Q: What is the target, and where is its site?

A: It is Hcp, the tube protein of the bacterial type VI secretion system. The site spans several strands, neighboring loops and part of a helix.

Q: Here is the target sequence: MAYQFYVSIKGTKQGMFRGESLREQYKDKIPGLRFAYEVKSPRDVASGLASGKHQHSFVAMTKQWGAATPQIFQACVTNELLPSVLFEFMHTSPEGVEEVYHTVKLTNASIAGIRQHIGDVDATAPAGQIDPNELETISFAFQTIEIENRTGKTAASDNWSAGRG

And here is the starting binder, a nanobody: QVQLVESGGGLVQAGGSLRLSCAASGSIFKILGMGWYRQAPGKERELVAAIIGDAYIKYADSVKGRFTISRDNAKNTVYLQMNSLKPEDTAVYYCNFRGALLVGDGFEPAEYWGKGTPVTVSS

How are swaps judged?

A: Structures and outcomes alike are computed rather than measured, with each swap's effect inferred from how a predicted interface scores. Each round is compared with the baseline, the best design so far. Numbering runs sequentially along each chain, not by an antibody scheme.

Q: What does D54T+A100R+E108F do to the binder?

A: It scores far below the start and is dropped. In CDR2, Asp54 originally forms a salt bridge with target Lys13 and hydrogen bonds to the backbone of target Asn79 and Leu81. In CDR3, Ala100 rests on target Phe58, which binder Glu108 only grazes. The variant has no reliable pose, and no single swap can be blamed.

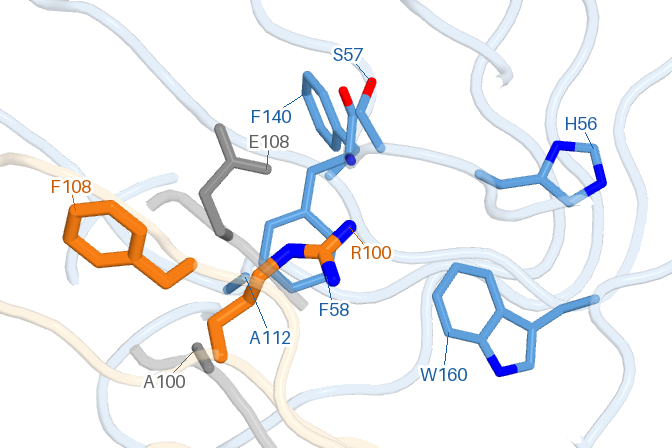
A100R and E108F overlaid on the earlier pose, with old side chains gray, new ones orange, and target residues including Phe58 and Trp160 blue. Here and below, any dashes link polar atoms that lie close in one sampled model; the text counts only contacts that most of the models share.

Q: What about L32W+D54N+Y56V?

A: It is computed to be favorable and becomes the baseline. The pose shifts, and Trp32 in CDR1 lies against target Phe58 and Ala141, where leucine meets Phe58 and Ala112. In CDR2, Asn54 gives up the salt bridge, keeps its backbone bond with target Asn79 and adds a hydrogen bond to the backbone of target Thr78. Val56 loses tyrosine's contact with target Leu81. The broad indole may cover its nonpolar patch better, but the three swaps share the credit.

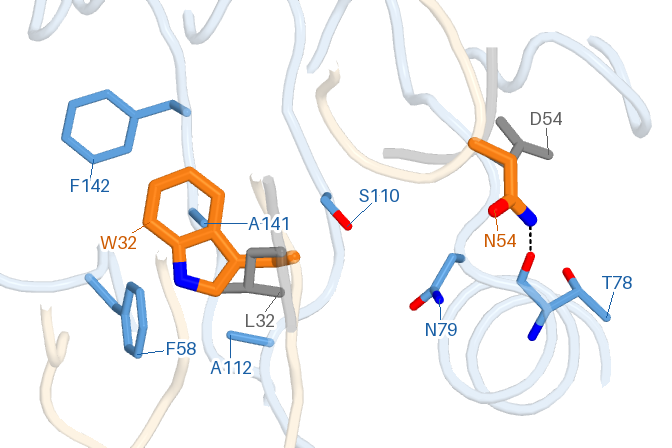
L32W and D54N beside target Phe58, Thr78, Asn79 and Ala141.

Q: And W32F?

A: It is inferior by the score, so Trp32 stays. Phenylalanine still touches target Phe58 and Ala141, while binder Lys30 stops packing against target Cys76. The smaller ring plausibly fills the space less fully.

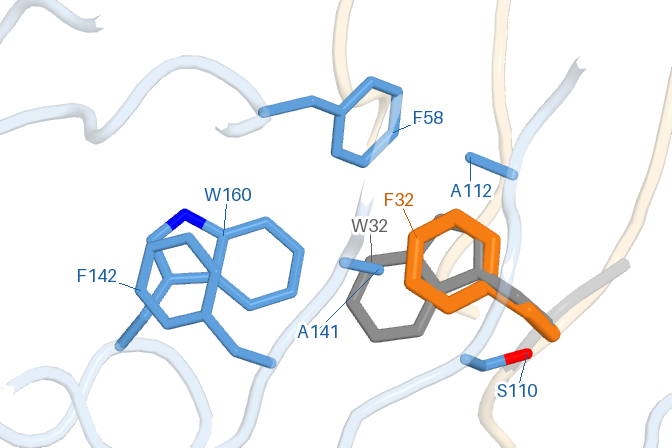
W32F near target Phe58, Ala141 and Phe142.

Q: How does I52L+G53N+N54S fare?

A: This CDR2 set scores below the baseline. Ile52 touches target Leu81, Asn108, Gln143 and Trp160, whereas leucine keeps only Gln143. Asn53 gains a hydrogen bond to the backbone of target Asn79, but Ser54 loses its hold there, and binder Ala55 and Ile57 come away from target Leu81. The new bond apparently cannot offset a loosened loop.

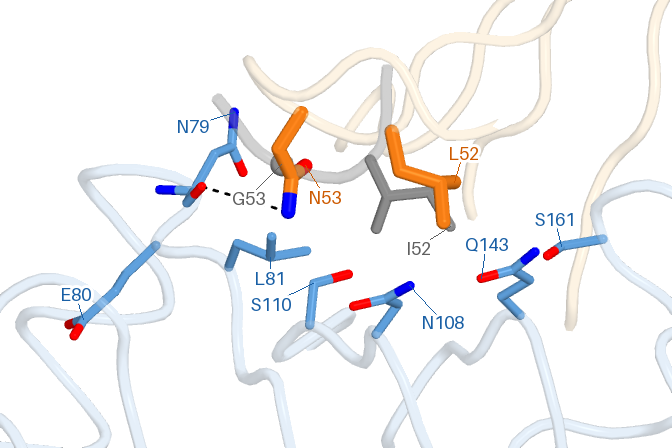
I52L and G53N with target Asn79, Leu81, Asn108 and Gln143.

Q: What happens with F29D?

A: It scores about level, and the baseline stands. Phe29 in CDR1 only brushes target Ala112, and aspartate makes no lasting contact, so there seems little to lose.

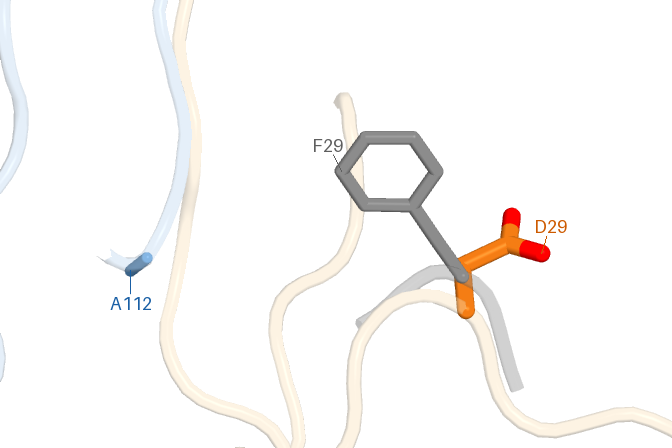
F29D near target Ala112.

Q: And F107G?

A: That is computed to be strongly unfavorable. Phe107 in CDR3 lies across target Phe58, Gly113, Ile114 and Ser139. Glycine keeps none of this, the pose shifts, and binder Lys30 loses its hydrogen bonds to target Cys76 and Asn79. Because target Gly113 has no side chain, it probably leaves room for a flat ring to settle against the strand.

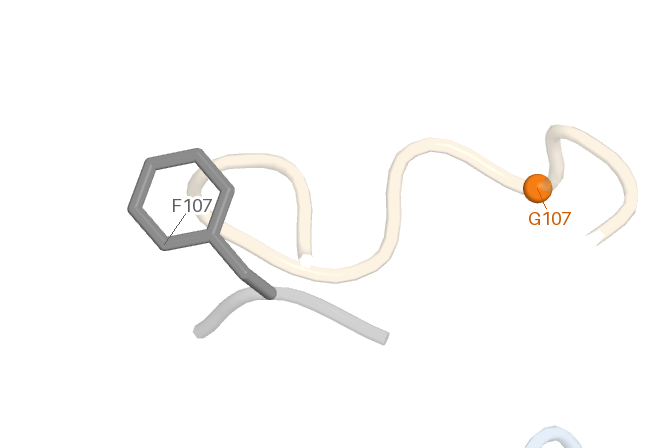
F107G, with the earlier binder laid onto the new pose.

Q: What does A100L do?

A: It scores far below the baseline. Leucine keeps alanine's contact with target Phe58 and adds target Ala112, while binder Lys30 loses its packing against target Cys76. Those contacts do not explain so large a drop, though leucine may be too long for the space.

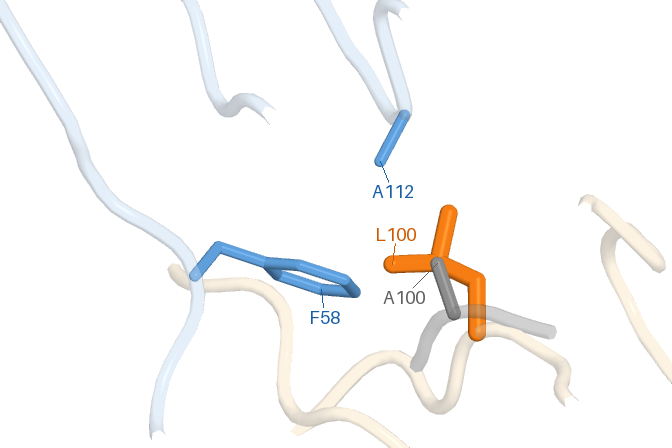
A100L beside target Phe58 and Ala112.

Q: How about I31V+F107H+E111L?

A: The combination is inferior by the score. His107 still meets target Phe58, Gly113 and Ile114, but not Ser139. Positions 31 in CDR1 and 111 in CDR3 have little or no contact before or after. That makes the smaller, more polar ring the likeliest cause, although it is not isolated.

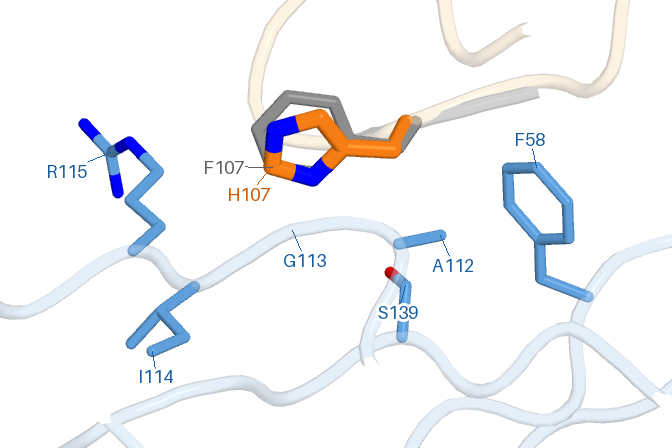
F107H with target Phe58, Gly113, Ile114 and Ser139.

Q: And F29L+A50S+N54Q?

A: It is computed to be about neutral and is not kept. Gln54 loses the hydrogen bond to target Thr78 but retains the one between its backbone and that of target Asn79, which may matter more. Leu29 and Ser50, in CDR1 and CDR2, give up only glancing contacts with target Ala112 and Trp160, respectively.

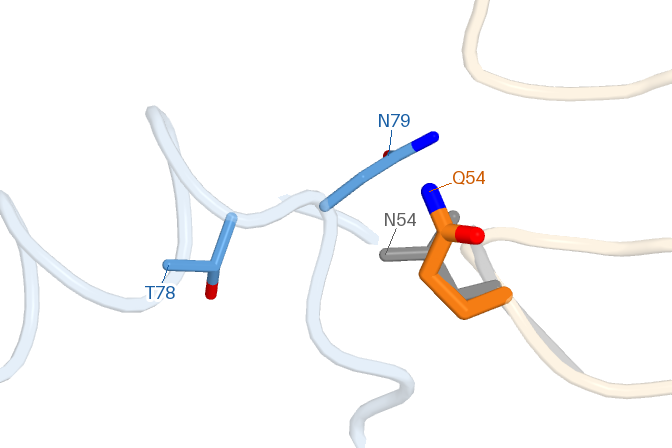
N54Q beside target Thr78 and Asn79.

Q: What comes of I52P?

A: It is far inferior by the score. Isoleucine sits among target Leu81, Asn108, Gln143 and Trp160, but with proline the binder cannot be placed confidently. Proline restricts the backbone and lacks an amide hydrogen, so it may distort CDR2 as well as remove packing.

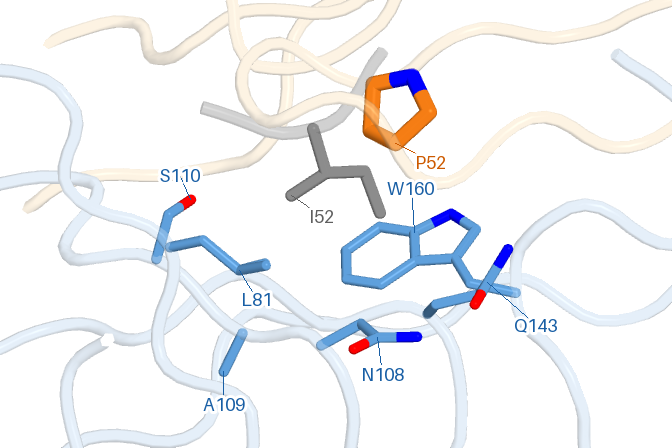
I52P with target Leu81, Asn108, Gln143 and Trp160.

Q: And E111S?

A: The score is essentially unchanged, and Glu111 stays. Neither side chain holds a contact with the target. Binder Arg98 gains a hydrogen bond to the backbone of target Gly165, without evident benefit.

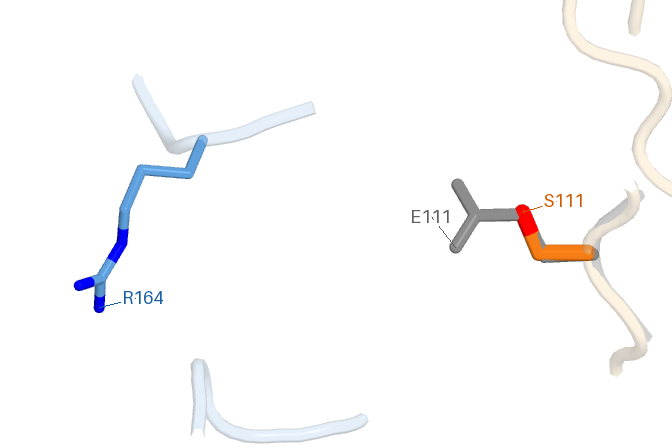
E111S near target Arg164.

Q: What about K30R+I52F+R98F?

A: It scores far below the baseline, and the pose moves. In CDR1, Arg30 bonds to the backbone of target Cys76 and Ala112 but lacks lysine's bond to target Asn79. Phe52 keeps only target Gln143, while Phe98 in CDR3 leans on target Trp160 as arginine does. A bulky ring at binder position 52 may fit poorly, but any of the swaps could contribute.

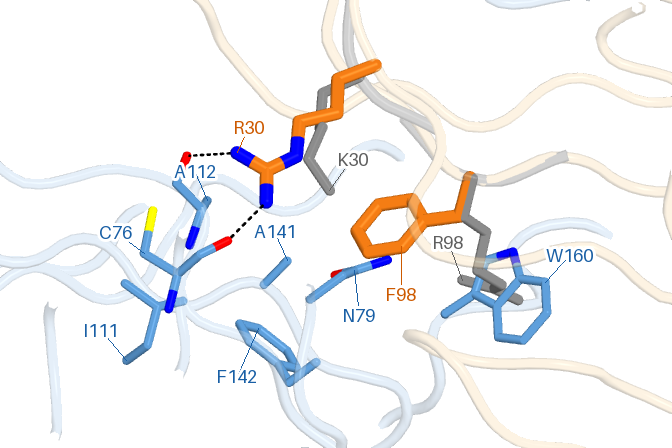
K30R and R98F near target Cys76, Asn79, Ala112 and Trp160, with the earlier binder laid onto the new pose.

Q: What happens with A100G?

A: It scores below the baseline. Alanine's methyl group rests on target Phe58, while glycine hardly reaches it, probably leaving a small gap.

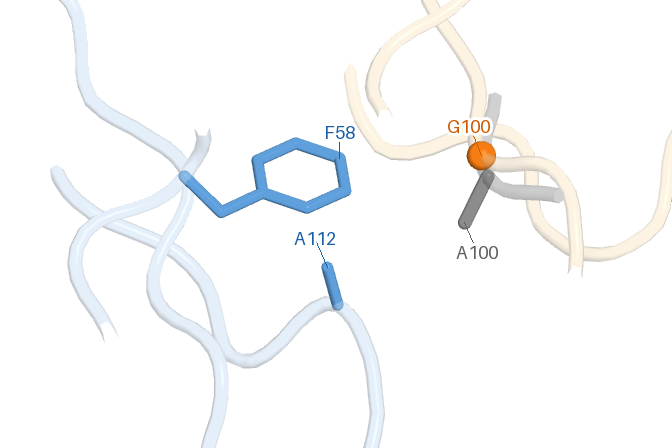
A100G beside target Phe58 and Ala112.

Q: How does K30A+I52Q+R98I do?

A: It is computed to be highly unfavorable, and no dependable pose emerges. Alanine lacks lysine's amine for bonding to target Cys76 and Asn79, glutamine makes a packing position polar, and isoleucine has less reach than arginine toward target Trp160. Their effects cannot be separated.

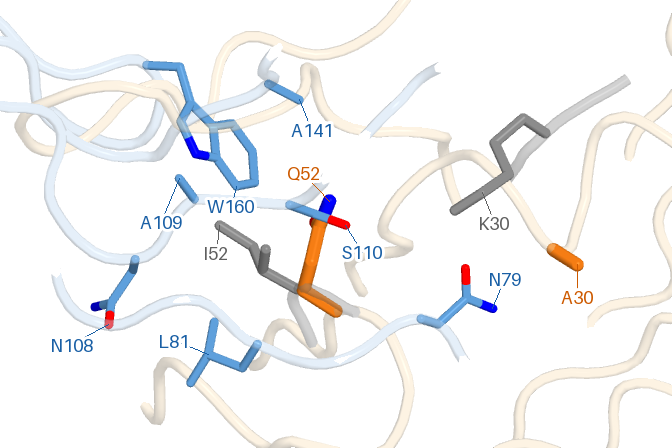
I52Q and K30A overlaid on the earlier pose, near target Asn79, Leu81, Asn108 and Trp160.

Q: What does F29R do?

A: It scores about even with the baseline, so Phe29 remains. Arginine gives up the faint touch on target Ala112 and finds no steady partner. Either charge seems tolerated here.

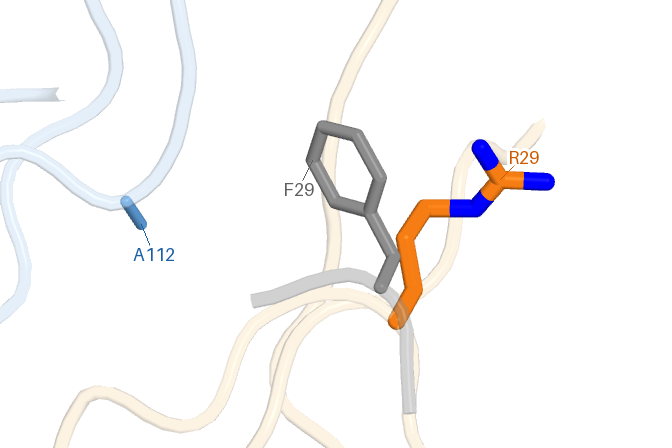
F29R near target Ala112.

Q: And A100V?

A: It is superior by the score and becomes the baseline. Valine touches target Ala112 as well as Phe58. Binder Trp32 gains target Phe142 and binder Pro109 gains target Trp160, although binder Lys30 and Ile52 lose packing against target Cys76 and Trp160, respectively. Leucine reaches the same partners as valine yet scores far below alanine, so compact shape probably makes the difference.

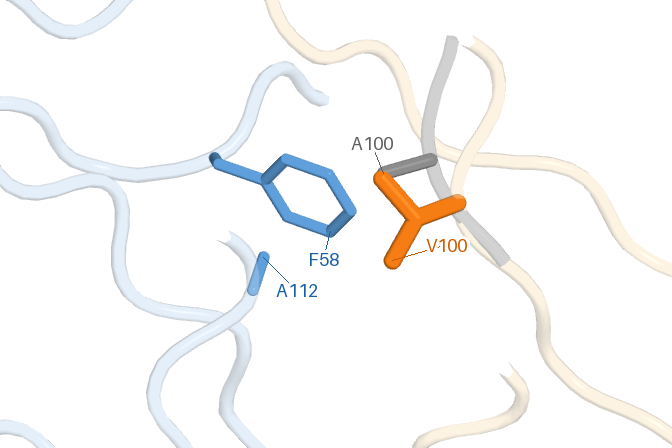
A100V beside target Phe58 and Ala112.

Q: What about I52K?

A: It scores far below the baseline. Ile52 nestles against target Leu81, Asn108 and Gln143, whereas the lysine variant has no trustworthy pose. Burying a charge there is likely costly.

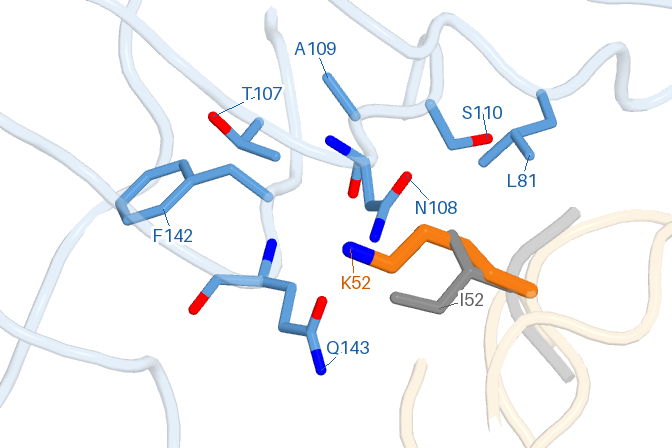
I52K overlaid on the earlier pose, near target Leu81, Asn108 and Gln143.

Q: Which design is best overall?

A: The one carrying L32W+D54N+Y56V+A100V scores far above the start and has a confident predicted interface. Its sequence is: QVQLVESGGGLVQAGGSLRLSCAASGSIFKIWGMGWYRQAPGKERELVAAIIGNAVIKYADSVKGRFTISRDNAKNTVYLQMNSLKPEDTAVYYCNFRGVLLVGDGFEPAEYWGKGTPVTVSS

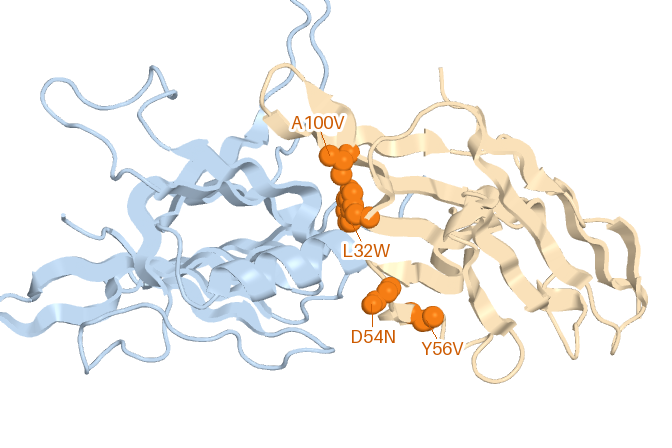
The final complex, with the target pale blue, the binder pale orange and the changed side chains as orange spheres.

Q: What does this target want from a binder?

A: The predictions favor nonpolar packing around target Phe58, supplied by binder Trp32, compact Val100 and aromatic Phe107. In CDR2 they favor Ile52 against target Leu81, Asn108 and Gln143, and a residue at 54, such as asparagine, that preserves the backbone bond with target Asn79. The best design also keeps Lys30 bonded to the target backbone and Arg98 against target Trp160, though neither is tested alone. Binder positions 29 and 111 appear tolerant. The predictions argue against replacing Ile52, especially with proline or lysine, shrinking the side chains at 32 or 107, and placing glycine or leucine at 100.